# Shaping a nanobody against a thioredoxin-like protein

The target is a thioredoxin-like fold domain-containing protein from Desulfofundulus: MGKRVNILIFGTTPPCQKCLQAEKEARQAAARFPPGEVAVEKQDALSETGQKYGIVITPAVVMNGRVVSAGRLLKEPELVELIRKEMGD

The starting binder is a nanobody: QVQLQESGGGLVQAGGSLRLSCAASGTSFSIHSGGWYRQAPGKEREFVAAINTRGKTSYADSVKGRFTISRDNAKNTVYLQMNSLKPEDTAVYYCAVLEFLDRDGDFGLYWGQGTQVTVSS

Folding the sequences together gives this model.
Amino acid sequence: MGKRVNILIFGTTPPCQKCLQAEKEARQAAARFPPGEVAVEKQDALSETGQKYGIVITPAVVMNGRVVSAGRLLKEPELVELIRKEMGD
Amino acid sequence: QVQLQESGGGLVQAGGSLRLSCAASGTSFSIHSGGWYRQAPGKEREFVAAINTRGKTSYADSVKGRFTISRDNAKNTVYLQMNSLKPEDTAVYYCAVLEFLDRDGDFGLYWGQGTQVTVSS
């Protein structure tokens, strides 16, 4: 069993179109895994968490504390691959 | 060209109050989130407060109950009311806004020049 993966999607509030798509892709990717193994949470880039990760452009994706994308939309297949790597598969 | 102008900083005794203002040009707080960050000497910049376009606010735990962020869209200005100030609040305070970068739908973070707040014991 691999480690749990937490995905933060940074964007605007209300979410921009790319931010909406980034969230959609991440939730679709998370759905490929058993319940409880992958969590997706939205964050405003203007936030304490955004400062922690140095987020200066949106959409941005942080996976288990590592920035995996900033300003580039990650599609579901790529996100699935990143999740598998993070889990140790 | 986004420009952010902070004002209202200064020297104040512990327990006192200050109100910071951030006026924006080249963008609008009515369609972008605004916020405040601070940086004390020798420390990393830290989040203080944010207000989104729907008026929802968020605060760092260290300032909850003492600081209040607000906006006045007619003046294109975001405010930070700072009450019950402590020496630990001494820092340069920066206004920030997320702004549209291009037609690709990306948003980027812009900072003001900062205003010094000094709280003496």

The site consists largely of target loops: T12 to C16, A45 to S47, and V56 to T58, with helical K18 alongside. The nanobody meets it with its framework and all three CDR loops. Numbering is sequential along each chain and follows no antibody scheme.

Every structure and binding change here is a computational prediction, not an observation. Each mutant is built from, and compared with, the best design so far, called the incumbent.

## CDR1 and the hydrophobic face of CDR3

Q: Binder H32, in CDR1, has no steady target contact. True or false: H32S and the incumbent bind about equally?

A: False; predicted binding is far worse, with no reliable pose. The contacts do not explain why.

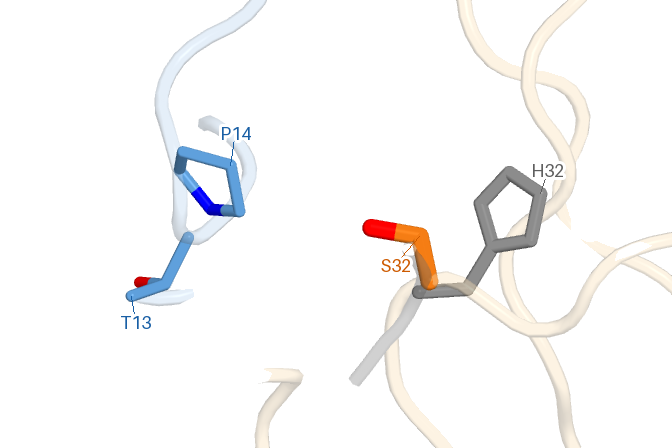
H32S near target T13 and P14, with the old side chain gray, the new one orange and target residues blue. Only one of the repeated predictions is pictured each time, with dashes for its possible hydrogen bonds; a bond that most other predictions lack is treated as absent in the text.

Q: In CDR3, L98 rests against target T12, A45 and L46. Binder F107 contacts target T12 and C16 and shares a backbone hydrogen bond with T58. Will L98N with F107L engage the target more strongly?

A: No, far less strongly in the model, which finds no convincing complex. Added polarity, the lost ring or both could be responsible.

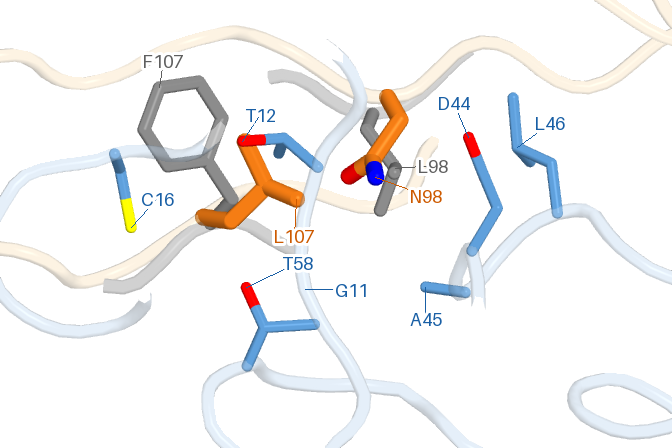
L98N and F107L among target T12, C16, A45, L46 and T58.

Q: What does F107I alone, replacing the ring against target T12 and C16, do to affinity?

A: It sharply reduces predicted affinity, leaving the pose uncertain. Isoleucine is hydrophobic too, so the ring's size or flatness probably matters.

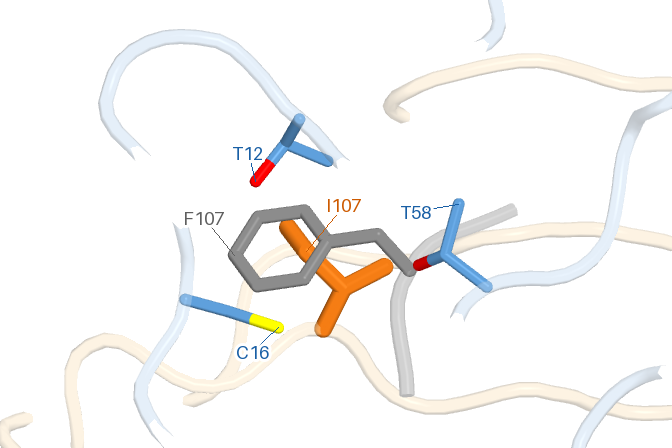
F107I beside target T12, C16 and T58.

Q: CDR3's L109 lies against target L46 and V56, hydrogen bonding to V56 backbone to backbone. Does L109I compromise binding?

A: No, predicted binding improves, and this mutant becomes the incumbent. I109 keeps the same contacts, while binder D61 now sits near the like-charged target E48. Neither explains the gain, though branching near the backbone may favor an extended chain suited to that hydrogen bond.

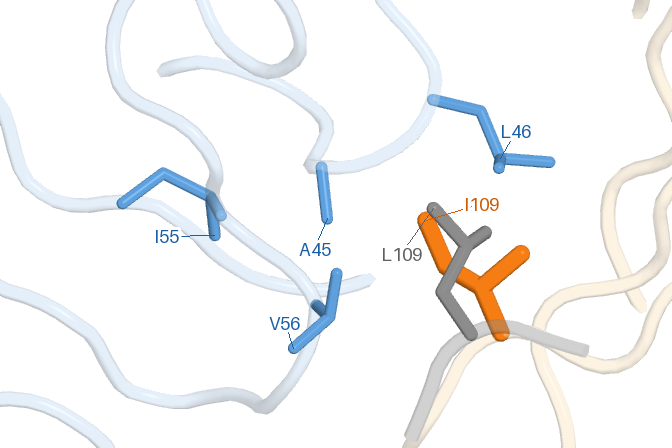
L109I beside target A45, L46, I55 and V56.

Q: CDR3's D104 makes a backbone hydrogen bond to target K18, while binder F107 meets target T12, C16 and T58. With D104E and F107Y, is the complex more or less stable?

A: More stable, the model predicts, and both substitutions carry forward. Y107 preserves the ring's contacts and backbone bond, while E104 only grazes target K18. Tyrosine appears to fit, but neither substitution can take sole credit.

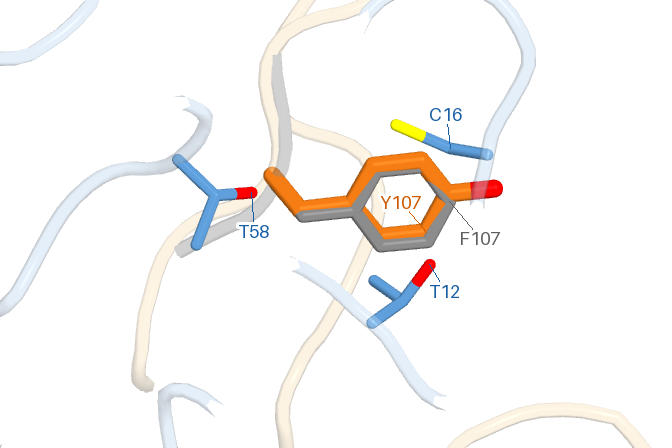
F107Y beside target T12, C16 and T58.

Q: CDR1's S33 now just brushes target T13, D44 and L46, and binder Y107 sits against target T12 and C16. True or false: S33G with Y107R changes binding very little?

A: False; computed binding deteriorates greatly, and no dependable pose emerges. Glycine may loosen CDR1, or arginine may suit the aromatic position poorly.

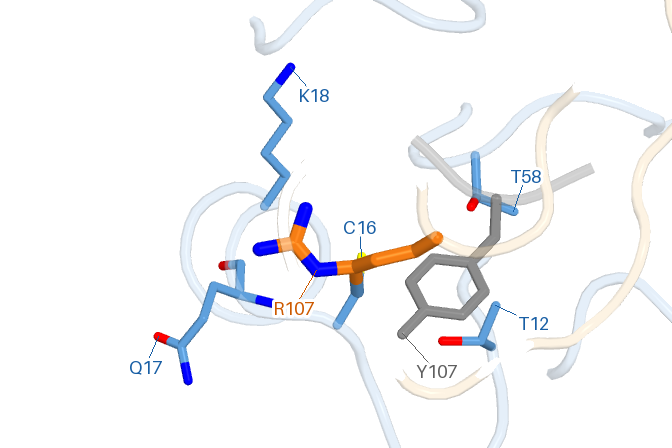
Y107R near target T12, C16, Q17, K18 and T58.

## Around target L46

Q: Like binder S33, its CDR1 neighbor G34 only skims target L46. Does a mutant with S33G and G34V bind about as well as the incumbent?

A: No, it is predicted to bind worse. Both new residues still only skim L46, so valine adds no real packing. Binder D61 leaves the vicinity of target E48, but any relief seems insufficient. Moving the glycine may disturb the loop's shape.

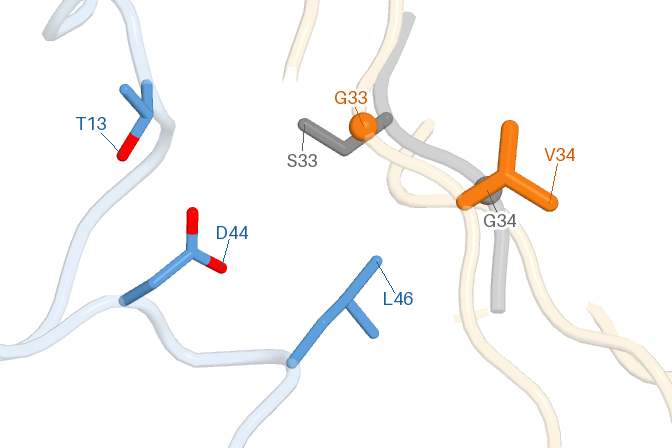
S33G and G34V near target T13, D44 and L46.

Q: Will S33T, enlarging a binder residue in light contact with target T13, D44 and L46, strengthen the hold?

A: No, the modelled hold is far weaker, and the binder's placement is unclear. Even an extra methyl group may crowd this position.

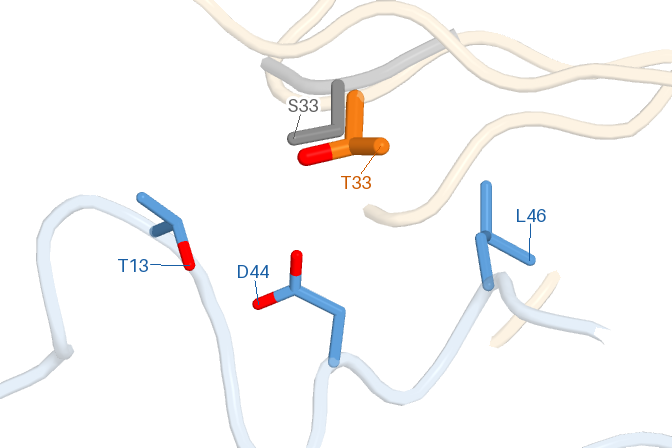
S33T near target T13, D44 and L46.

Q: Binder I109 nestles against target L46 and V56. What does I109A do to affinity?

A: Predicted affinity falls steeply, with no trustworthy pose. Alanine offers the same backbone groups for hydrogen bonding, so lost hydrophobic bulk is the likely cause.

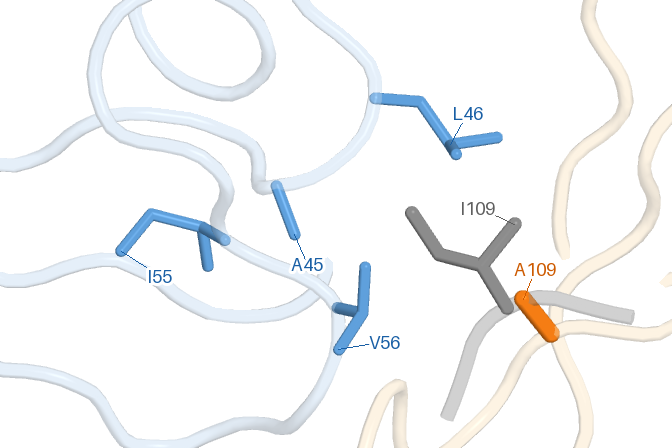
I109A laid onto the earlier design's pose, beside target A45, L46, I55 and V56.

## CDR3 near target K18 and I57, with CDR1

Q: CDR3's E104 lightly touches target K18, and its neighbor G105 grazes target C16 and K18. Does E104D with G105E compromise binding?

A: Yes, severely, according to the model, which cannot place the binder reliably. Aspartate at 104 is tolerated in earlier designs, so suspicion falls on losing glycine's flexibility, although G105E is not tested alone.

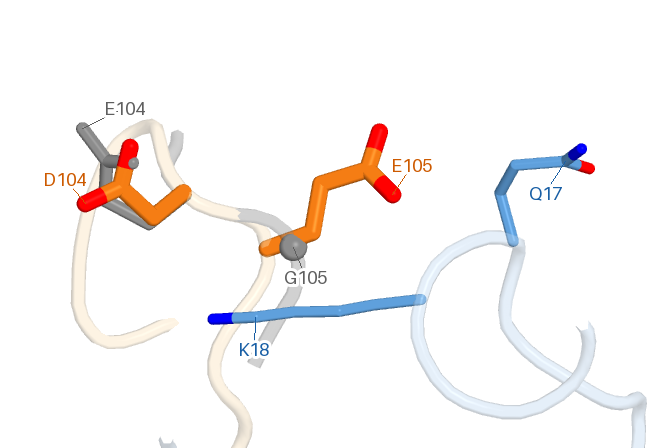
E104D and G105E near target Q17 and K18.

Q: If Y107R alone replaces the binder's ring against target T12 and C16, is the complex more or less stable?

A: Far less stable in the prediction, with no settled pose. This substitution is therefore damaging even without S33G. A flexible, charged side chain probably cannot reproduce the ring's packing.

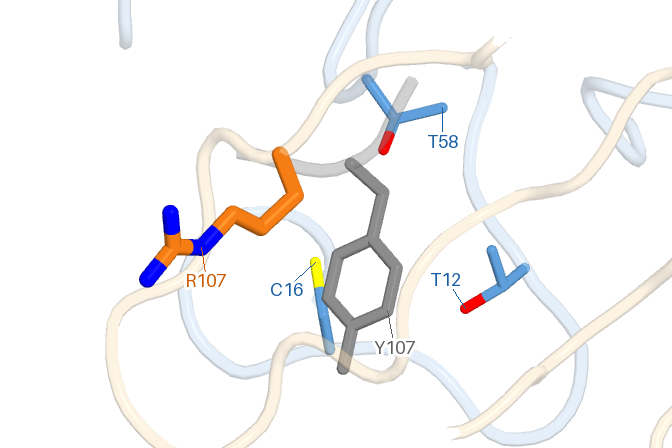
Y107R beside target T12, C16 and T58.

Q: In CDR3, L101 leans on target I57, and G108 brushes target V56 and I57. True or false: L101E with G108Y makes little difference?

A: False; predicted binding is much poorer, and no clear arrangement emerges. A charge beside isoleucine could be costly, as could a large ring in place of glycine.

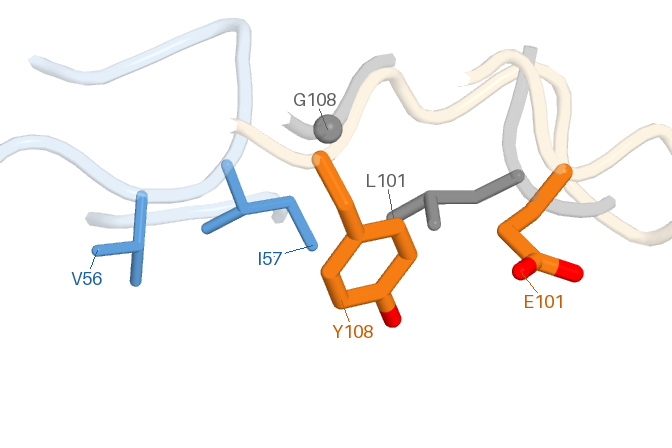
L101E and G108Y beside target V56 and I57.

Q: CDR1's G35 scarcely reaches target L46, and CDR3's G105 skims target C16 and K18. Is it true that G35F with G105I matches the incumbent?

A: No, modelled binding is far worse, without a credible pose. Either glycine may provide space or a backbone shape that a bulky residue cannot.

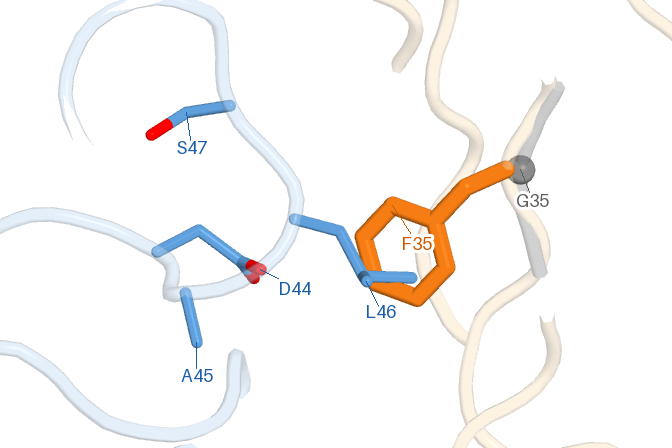
G35F laid onto the earlier design's pose, near target D44, A45, L46 and S47.

Q: Will L101M, at the binder's contact with target I57, engage the target more strongly?

A: No, less strongly, by prediction. Methionine still contacts I57, so the contacts alone give no explanation. Leucine's branched, less flexible side chain may fit better.

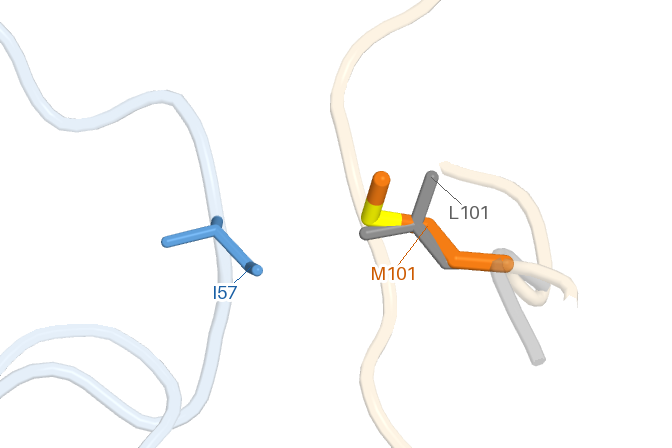
L101M beside target I57.

Q: Binder L98 contacts target T12, A45 and L46, and CDR3's D106 forms a salt bridge with target K18. What do L98I and D106Y together do to affinity?

A: They greatly reduce predicted affinity. Y106 spreads over target K18, I57, P59, G71 and R72 and hydrogen bonds to the L73 backbone, while I98 loses target A45. Binder H32, Y37 and I109 gain contacts, but framework R45, F47 and A50 lose those with target Q51, S47 and L46, respectively. The binder seems to shift, trading away more than it gains.

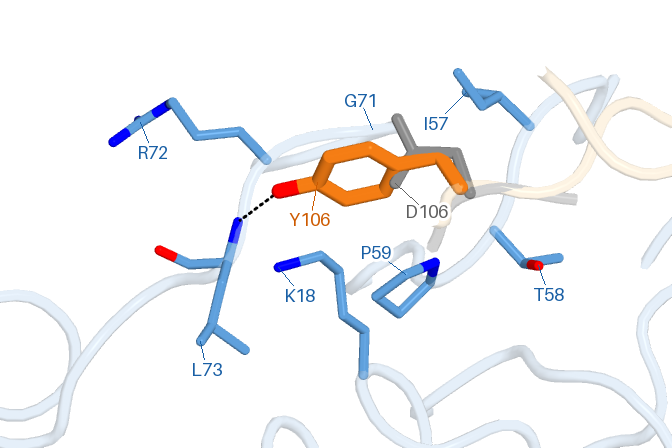
D106Y among target K18, I57, P59, G71, R72 and L73.

Q: Does D106N, which neutralizes the binder's side of the salt bridge with target K18, compromise binding?

A: No, it is a large predicted improvement and becomes the incumbent. N106 hydrogen bonds to target K18 and the G71 backbone, and fits against I57 and G71. Unlike charged aspartate, asparagine's side chain can donate as well as accept hydrogen bonds, which probably suits these partners.

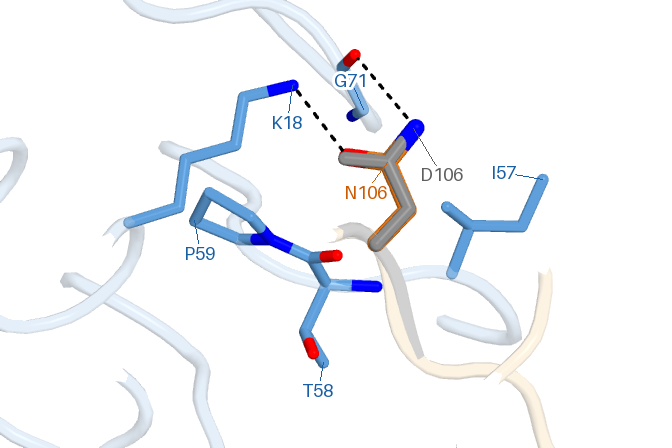
D106N among target K18, I57, T58, P59 and G71.

Q: CDR1's F29 makes no lasting target contact. With F29R, is the complex more or less stable?

A: Much less stable, as computed. R29 makes no lasting contact either, but binder F47 loses target L46, and binder D61 parts from target E48. The phenylalanine may support CDR1 from within and so help position the binder.

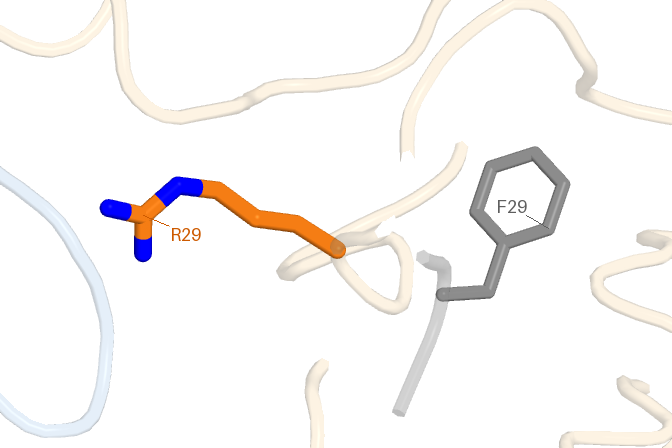
F29R with the old binder laid onto the new pose and no target residue close enough to draw.

## The whole interface

The best design carries L109I, D104E, F107Y and D106N, and is predicted to bind far better than the start: QVQLQESGGGLVQAGGSLRLSCAASGTSFSIHSGGWYRQAPGKEREFVAAINTRGKTSYADSVKGRFTISRDNAKNTVYLQMNSLKPEDTAVYYCAVLEFLDREGNYGIYWGQGTQVTVSS

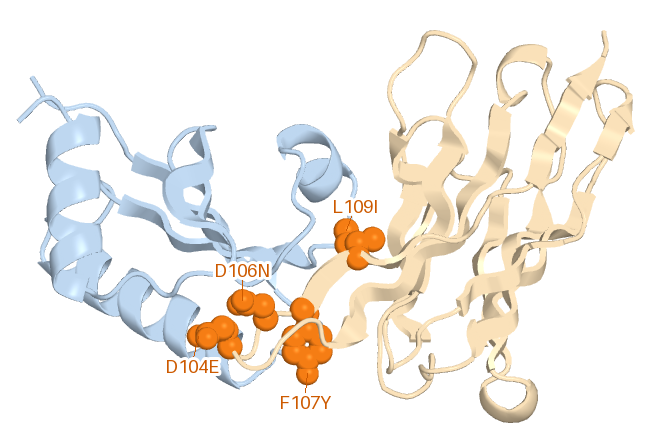
The final complex, with the target pale blue, the binder pale orange and changed side chains as orange spheres.

The predictions favor closely fitted hydrophobic side chains in CDR3. These are an aromatic ring at 107 against target T12 and C16, isoleucine at 109 against target L46 and V56, and leucine at 101 against target I57. Binder 107 and 109 also pair their backbones with target T58 and V56. At 106, they favor a neutral amide linking target K18 and G71 over a salt bridge.

Binder L98 and framework Y37, F47 and A50 surround target L46, though none is tested alone. Binder 33 is best left as serine, which hydrogen bonds to target D44 in the final model.

The predictions discourage isoleucine or arginine at binder 107, alanine at 109, and the combinations that put larger residues in place of CDR glycines. They also favor keeping binder F29 and H32, which appear to matter even without steady target contacts.